Residue changes in a two-helix minibinder against a citrus phosphotransfer protein

The target is a histidine-containing phosphotransfer protein from Citrus.

Target sequence: MVGTSLQQELNNFVRSLREQGILDHNFDTLSRIQNDQSPLFVTEVINLFTRDAENAITQARDSLQEPSVDYDKLIAAVHQLRGASSSIGGCRVALACRELRSAIDDKDKERCNEILQRIVEEYQTLHVNLAHILNLGRQILALQRGQHQA

Starting binder: SLEEARRRMREAIETFYRRLKEIIYGRDEAKDEGDGGEEADEELEELFAMLEEAIEEFRREARELAEEERAQ

The predicted pose of the binder on its target:
């Protein structure tokens, strides 16, 4: 096993995120592809997720800041964020999206704001941890390819 | 060229990601209604199989390009 120390560090880190409930089994499904087939697959998926999630959060904030809440726009943002989060195993964010949808159905603006703030916090936690995964993944890839160090 | 092959791989990954989101979202909706997610699981297997074939194609092209460079 090339890069055994770094690979073990990555495995332990992901296991910790799974135990904390920051990630679920959907992430494991993605990482199997990275390990077997494409050295950059997980990196590309995480980057796509990050752009989708940040766009959706921005849209949700904008919808709630209007004098009269644009619930259709907010629903669309929640739909996108839930799908993106579930896809990479961001189960805390996905769960909060389901709660926000319930508050939207009730047209409870105060609860929507509270839940959106929670979503932002959970997303930031997820984002930081995904960034660390990407960093470790880059280091492992560099060792496996035997590329010279600059 | 290797650059063109990498561009095709990235496009395949983007397509995979879009389909993954749709499948996972549909699975979660089915579970909320008590239907289970067996159809979504089969779609996921098919999607991963298609992605694995695209990755294998890219690996073959990259290997051929490396062999051509080594022959110079």

Everything below, the structures and the verdicts alike, is a prediction model's view of the interface; none of it was measured in a laboratory.

The first candidate carries one swap, L20→M, in the binder's helix 1. Its predicted affinity is about level with the parent sequence, which stays as it was. Neither version gives a pose the model trusts, so there are no contacts to compare. Both side chains are hydrophobic and similar in size, which may be why little changes.

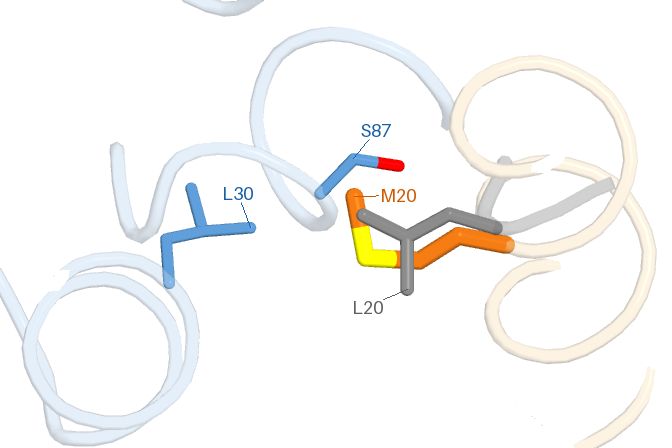
L20→M on the binder, with the old side chain in gray, the new one in orange and the target's L30 and S87 in blue. These views use one predicted model apiece and draw its polar contacts as dashes; only those that persist from model to model count as bonds in the text.

The next candidate pairs D32→T in helix 1 with E52→K in helix 2. It scores level with the parent sequence, and neither swap is kept. One removes a negative charge and the other reverses one, but the pose is still too uncertain to show what either residue does at the target.

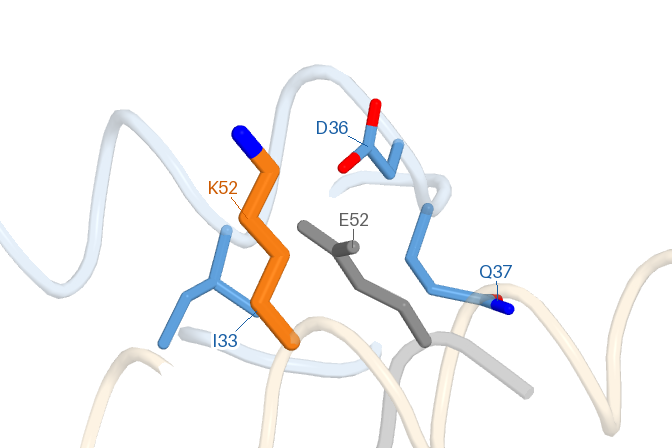
E52→K on the binder, with the target's I33, D36 and Q37.

E56→Q, in helix 2, is tried alone. The modelled interface neither improves nor deteriorates, and E56 stays. The swap removes a charge at nearly constant size. With no dependable pose before or after, the contacts cannot say whether that charge matters.

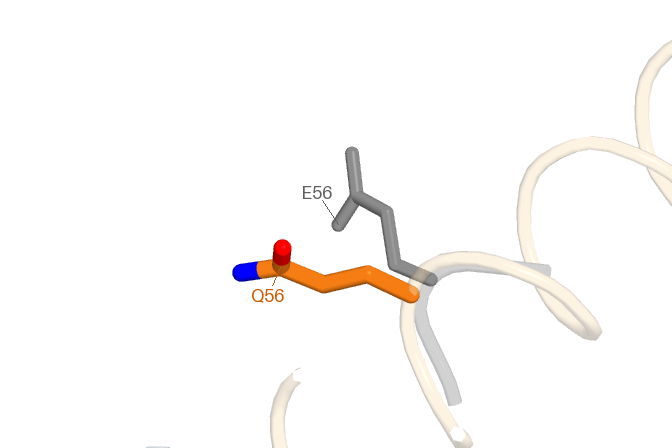
E56→Q, with the old binder laid onto the new pose and no target residue close enough to be drawn.

Two helix 1 swaps come together next, L20→E and R27→M. This candidate scores below the parent sequence, so both are dropped. One puts a charge where there was a hydrophobic side chain, and the other does the reverse. The pose remains unreliable and the swaps were not separated, so neither can be blamed.

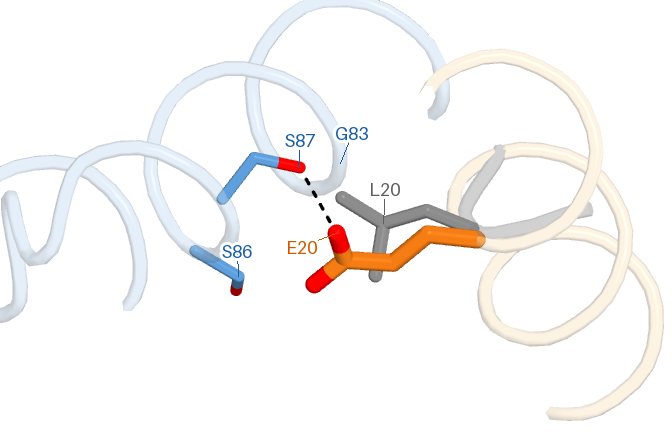
L20→E, with the old binder laid onto the new pose and the target's G83, S86 and S87 drawn.

M9→E, near the start of helix 1, replaces a hydrophobic side chain with an acidic one. Predicted affinity rises, and E9 joins the parent sequence. Contacts can now be read elsewhere along the binder, yet E9 itself holds no lasting contact with the target. The contacts therefore leave the gain unexplained.

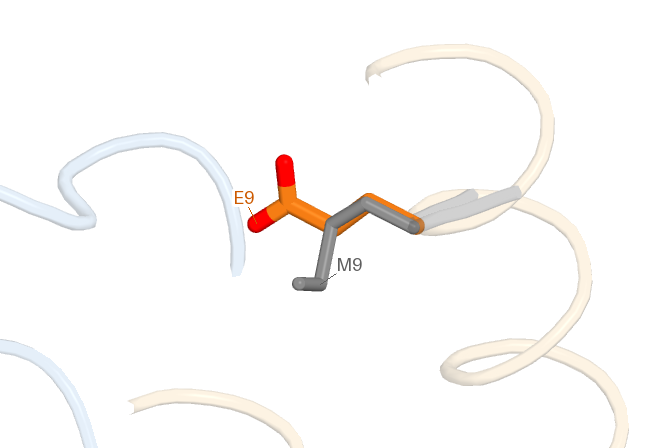
M9→E on the binder, with no target residue close enough to be drawn.

One residue along, R10→T is tested. It ranks about even with the parent sequence, and R10 is retained. R10 lies against the target's E44, an attractive pairing of opposite charges; T10 only grazes it. The binder's R59 also loses a hydrogen bond to the target's Q37. Since the score hardly moves, neither contact looks decisive in the model.

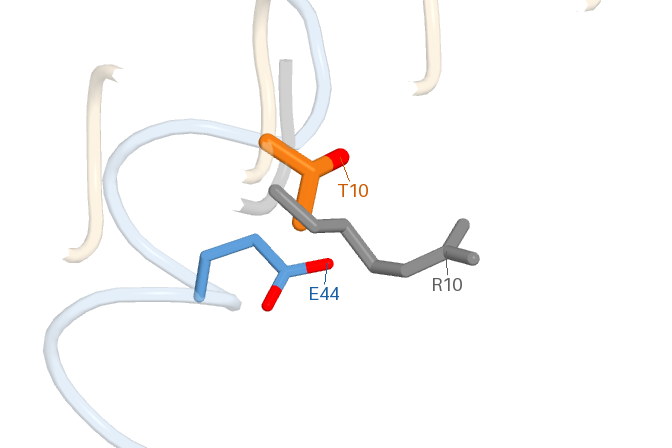
R10→T on the binder, with the target's E44.

In helix 2, I55→L exchanges one hydrophobic side chain for another of the same size but different branching. The modelled interface improves, and L55 enters the parent sequence. Both residues touch the target's I33 and S38 only lightly, so the listed contacts do not account for the gain.

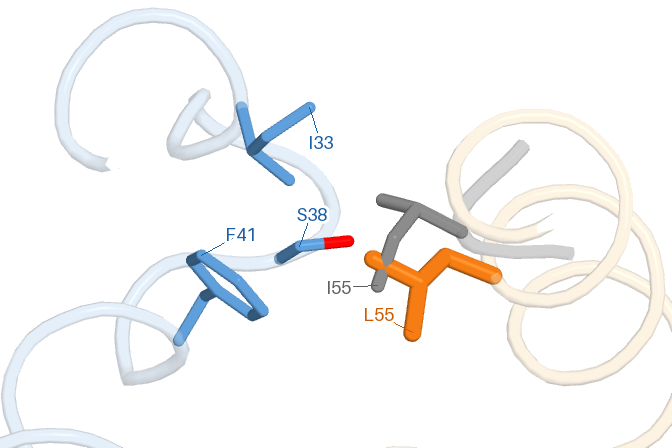
I55→L on the binder, with the target's I33, S38 and F41.

The following candidate combines I13→T in helix 1 with F48→I in helix 2. Predicted affinity falls, and both are left behind. I13 packs against the target's F41 and E44, whereas T13 keeps only F41. F48 covers T29, L30 and I33, whereas I48 keeps only I33. Both new side chains are smaller, which probably thins the hydrophobic contact, though the pair does not show which loss costs more.

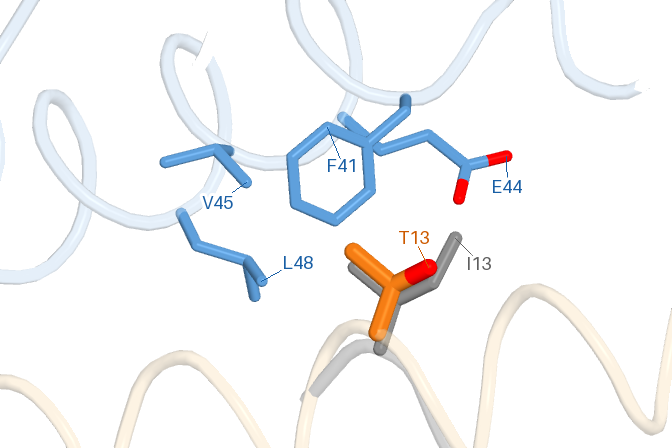
I13→T on the binder, with the target's F41, E44, V45 and L48.

R59→E reverses a charge in helix 2. The candidate scores below the parent sequence, and R59 stays. R59 rests against the target's Q37, which E59 only brushes. Farther away, the binder's D32 loses its contact with the target's R98. Q37 is uncharged, so simple charge pairing does not explain the drop.

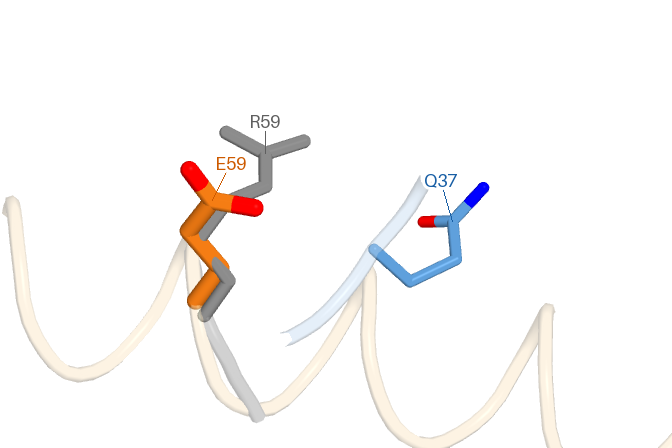
R59→E on the binder, with the target's Q37.

Next, E14→R and K21→M are made together in helix 1. The modelled interface deteriorates, and neither swap is carried forward. E14 forms a salt bridge with the target's R51, while R14 sets like charge beside it. K21 forms a salt bridge with D52 and packs on G83 and A84; M21 keeps only A84. Lost charge pairing is the likely reason, but the two sites cannot be weighed separately.

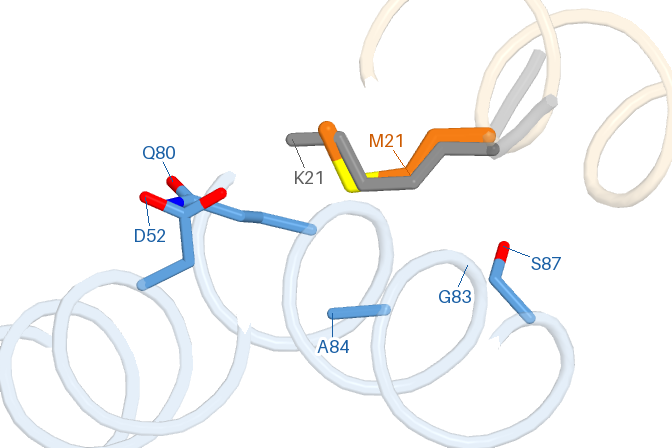
K21→M on the binder, with the target's D52, Q80, G83, A84 and S87.

F16→T takes an aromatic ring out of helix 1. Predicted affinity falls by a large margin, and F16 remains. F16 packs against the target's L30 and F41; T16 finds no lasting contact at all. A small polar side chain probably cannot fill the space of a ring on this greasy patch. New contacts elsewhere, including a hydrogen bond from the binder's R27 to the target's N26, do not make up for it.

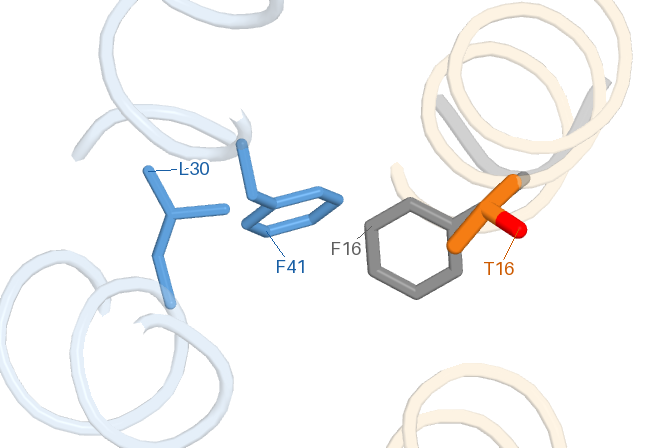
F16→T on the binder, with the target's L30 and F41.

Another pair joins I13→V in helix 1 to E56→Y in helix 2. It scores far below the parent sequence, and both are discarded. V13 still packs on the target's F41 but, like T13 before it, no longer on E44. Y56 gains a light touch on Q37, where E56 had no steady contact. The shorter side chain at 13 may contribute, but the added tyrosine could equally be at fault.

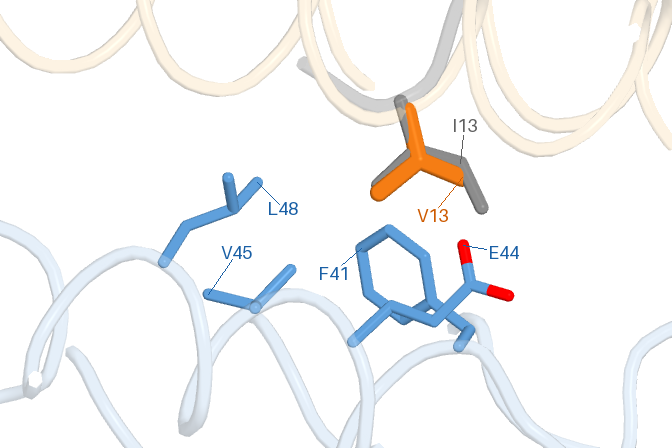
I13→V on the binder, with the target's F41, E44, V45 and L48.

At position 52 in helix 2, E52→W replaces an acid with a large aromatic. There is no real change in predicted affinity, and E52 stays. E52 lightly touches the target's I33; W52 extends that to R32 and N35, but just as lightly. Greater size brings more neighbors here without a firmer hold.

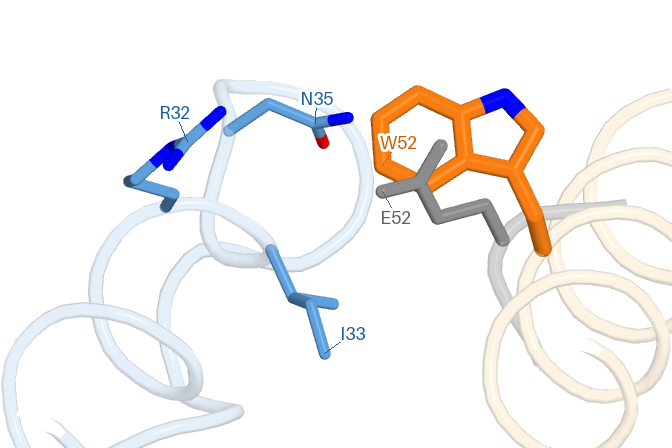
E52→W on the binder, with the target's R32, I33 and N35.

F48→R, tried by itself, puts a positive charge in place of a helix 2 ring. The modelled interface deteriorates severely, and F48 is kept. The parent's F48 packs on the target's T29, L30 and I33; with R48 the model no longer commits to a pose. A charged side chain is presumably a poor partner for this largely hydrophobic surface.

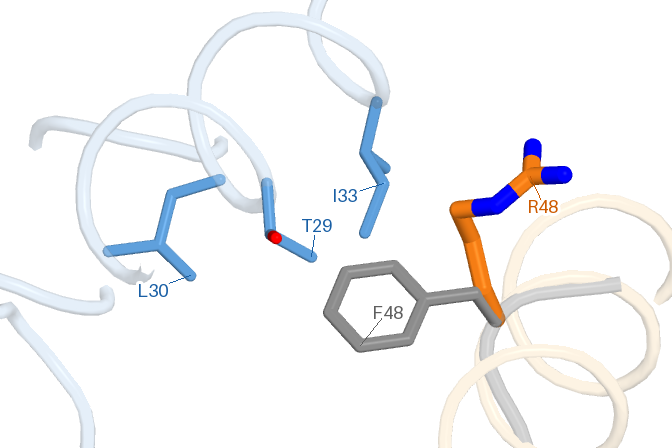
F48→R on the binder, with the target's T29, L30 and I33.

Position 10 in helix 1 is revisited with R10→H. The candidate scores below the parent sequence, so arginine stays. H10 exchanges packing on the target's E44 for a hydrogen bond to it, and the binder's R59 gains one to the backbone of I33. Those contacts look no poorer than the old ones, so they do not explain the fall.

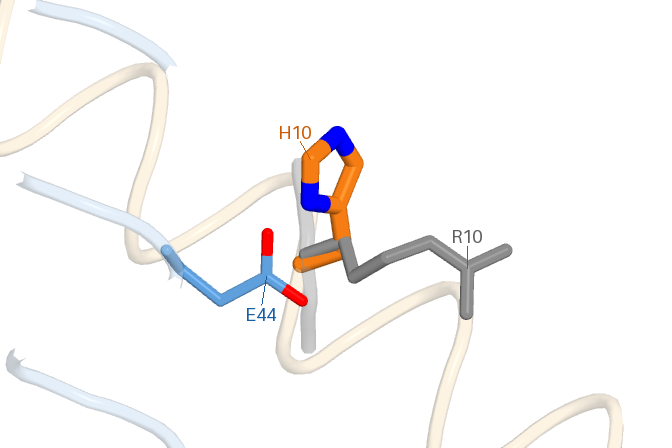
R10→H on the binder, with the target's E44.

L51→M is a hydrophobic-for-hydrophobic swap in helix 2. Predicted affinity rises by a large margin, and M51 becomes part of the parent sequence. Both side chains pack on the target's I33 and F41. What changes is nearby: the binder's L55 now packs on the same two residues, and Y17 packs on D52. Methionine's longer, more flexible chain may let the neighbors settle more closely.

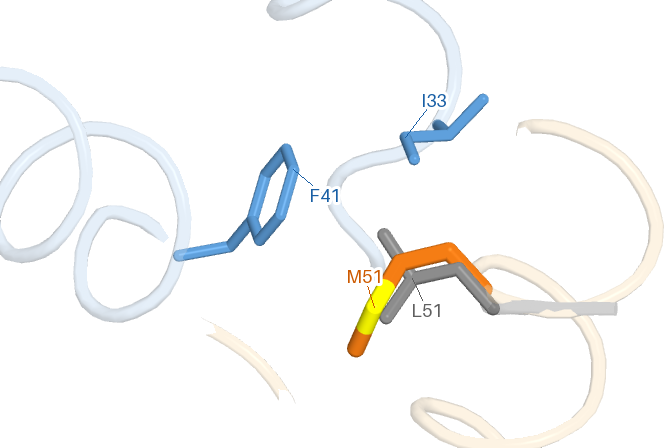
L51→M on the binder, with the target's I33 and F41.

Y25→I in helix 1 is then combined with M51→V in helix 2. Predicted affinity falls, and both revert. Y25 hydrogen-bonds to the target's H79 and packs on H79, R82 and G83, but I25 keeps only G83. V51 merely grazes I33 and F41, and L55 loses its packing on I33. Isoleucine lacks tyrosine's hydroxyl and ring, and valine is shorter than methionine; either could matter, and the pair does not say which.

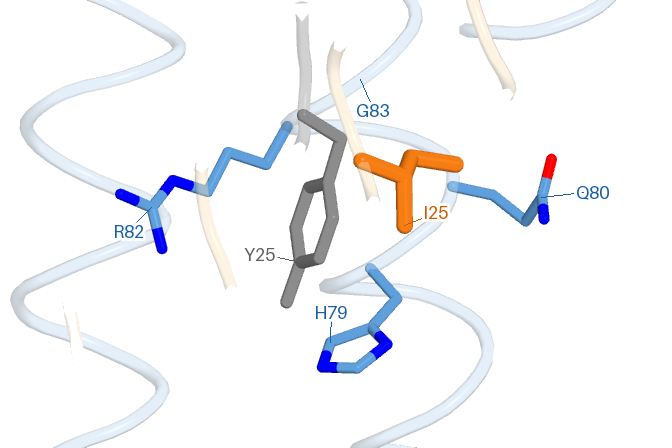
Y25→I on the binder, with the target's H79, Q80, R82 and G83.

I24→N in helix 1 arrives with R59→G in helix 2. This candidate scores above the parent sequence, and both swaps are kept. I24 packs on the target's S86 and S87, whereas N24 hydrogen-bonds to S87, a plausible match of polar with polar. G59 makes only light contact, as R59 did. Around S38, E9 gains a hydrogen bond, and L55 gains both packing and a backbone hydrogen bond. The credit belongs to the pair, not to either swap.

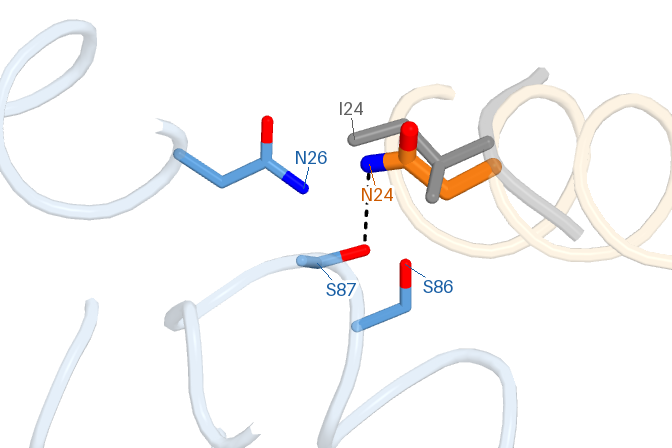
I24→N on the binder, with the target's N26, S86 and S87.

R63→E reverses a charge toward the end of helix 2. It ranks level with the parent sequence, and R63 stays. Both side chains only skim the target's Q37, so the charge seems to matter little in the model.

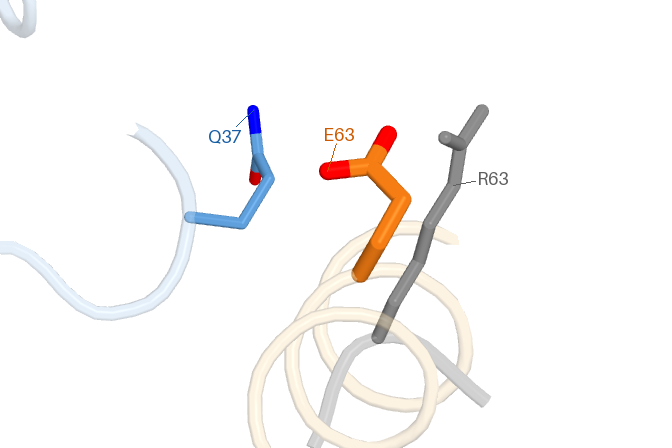
R63→E on the binder, with the target's Q37.

The best design overall is therefore the parent sequence that carries M9→E, I55→L, L51→M, I24→N and R59→G. Its predicted affinity is far above that of the starting binder, and the model is now confident of its interface.

Final binder: SLEEARRREREAIETFYRRLKEINYGRDEAKDEGDGGEEADEELEELFAMMEEALEEFGREARELAEEERAQ

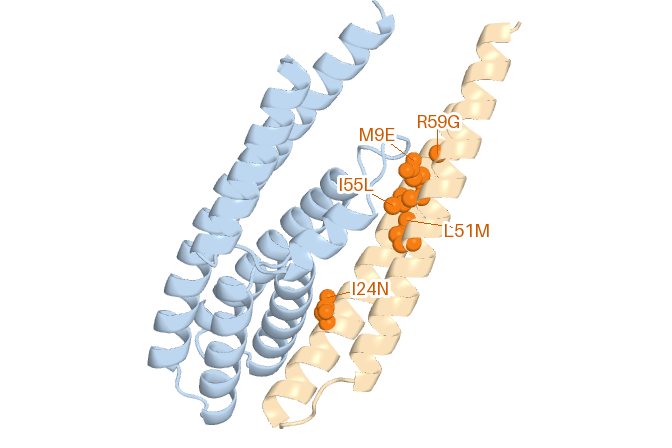
The whole final complex, with the target in pale blue, the binder in pale orange and the side chains that differ from the start as orange spheres.

The predictions favor a binder that covers the target's hydrophobic patch of L30, I33 and F41 with well-fitted, greasy side chains. Positions 16 and 48 want phenylalanine: threonine at 16 and arginine at 48 each cost a great deal on their own. Position 51 favors methionine over leucine, and position 55 leucine over isoleucine. Isoleucine looks preferable at 13, although threonine and valine were each tried there only alongside another swap.

Next to this patch, the target offers charged and polar partners. The model pairs the binder's E14 with R51, K21 with D52, and D32 with R82 and R98. Keeping those charges complementary is sensible, though no single swap proves any one of them. Y25 suits H79, and N24 suits S87, with the same caution about paired evidence.

Some positions are more forgiving. Position 52 accepts tryptophan and 63 accepts glutamate with little change. Position 10 tolerates threonine but not histidine, for no visible reason. At 59, glutamate is unfavorable, while glycine is acceptable in company with N24. The main things to avoid are small polar or charged side chains on the hydrophobic patch, and like charges facing each other around it.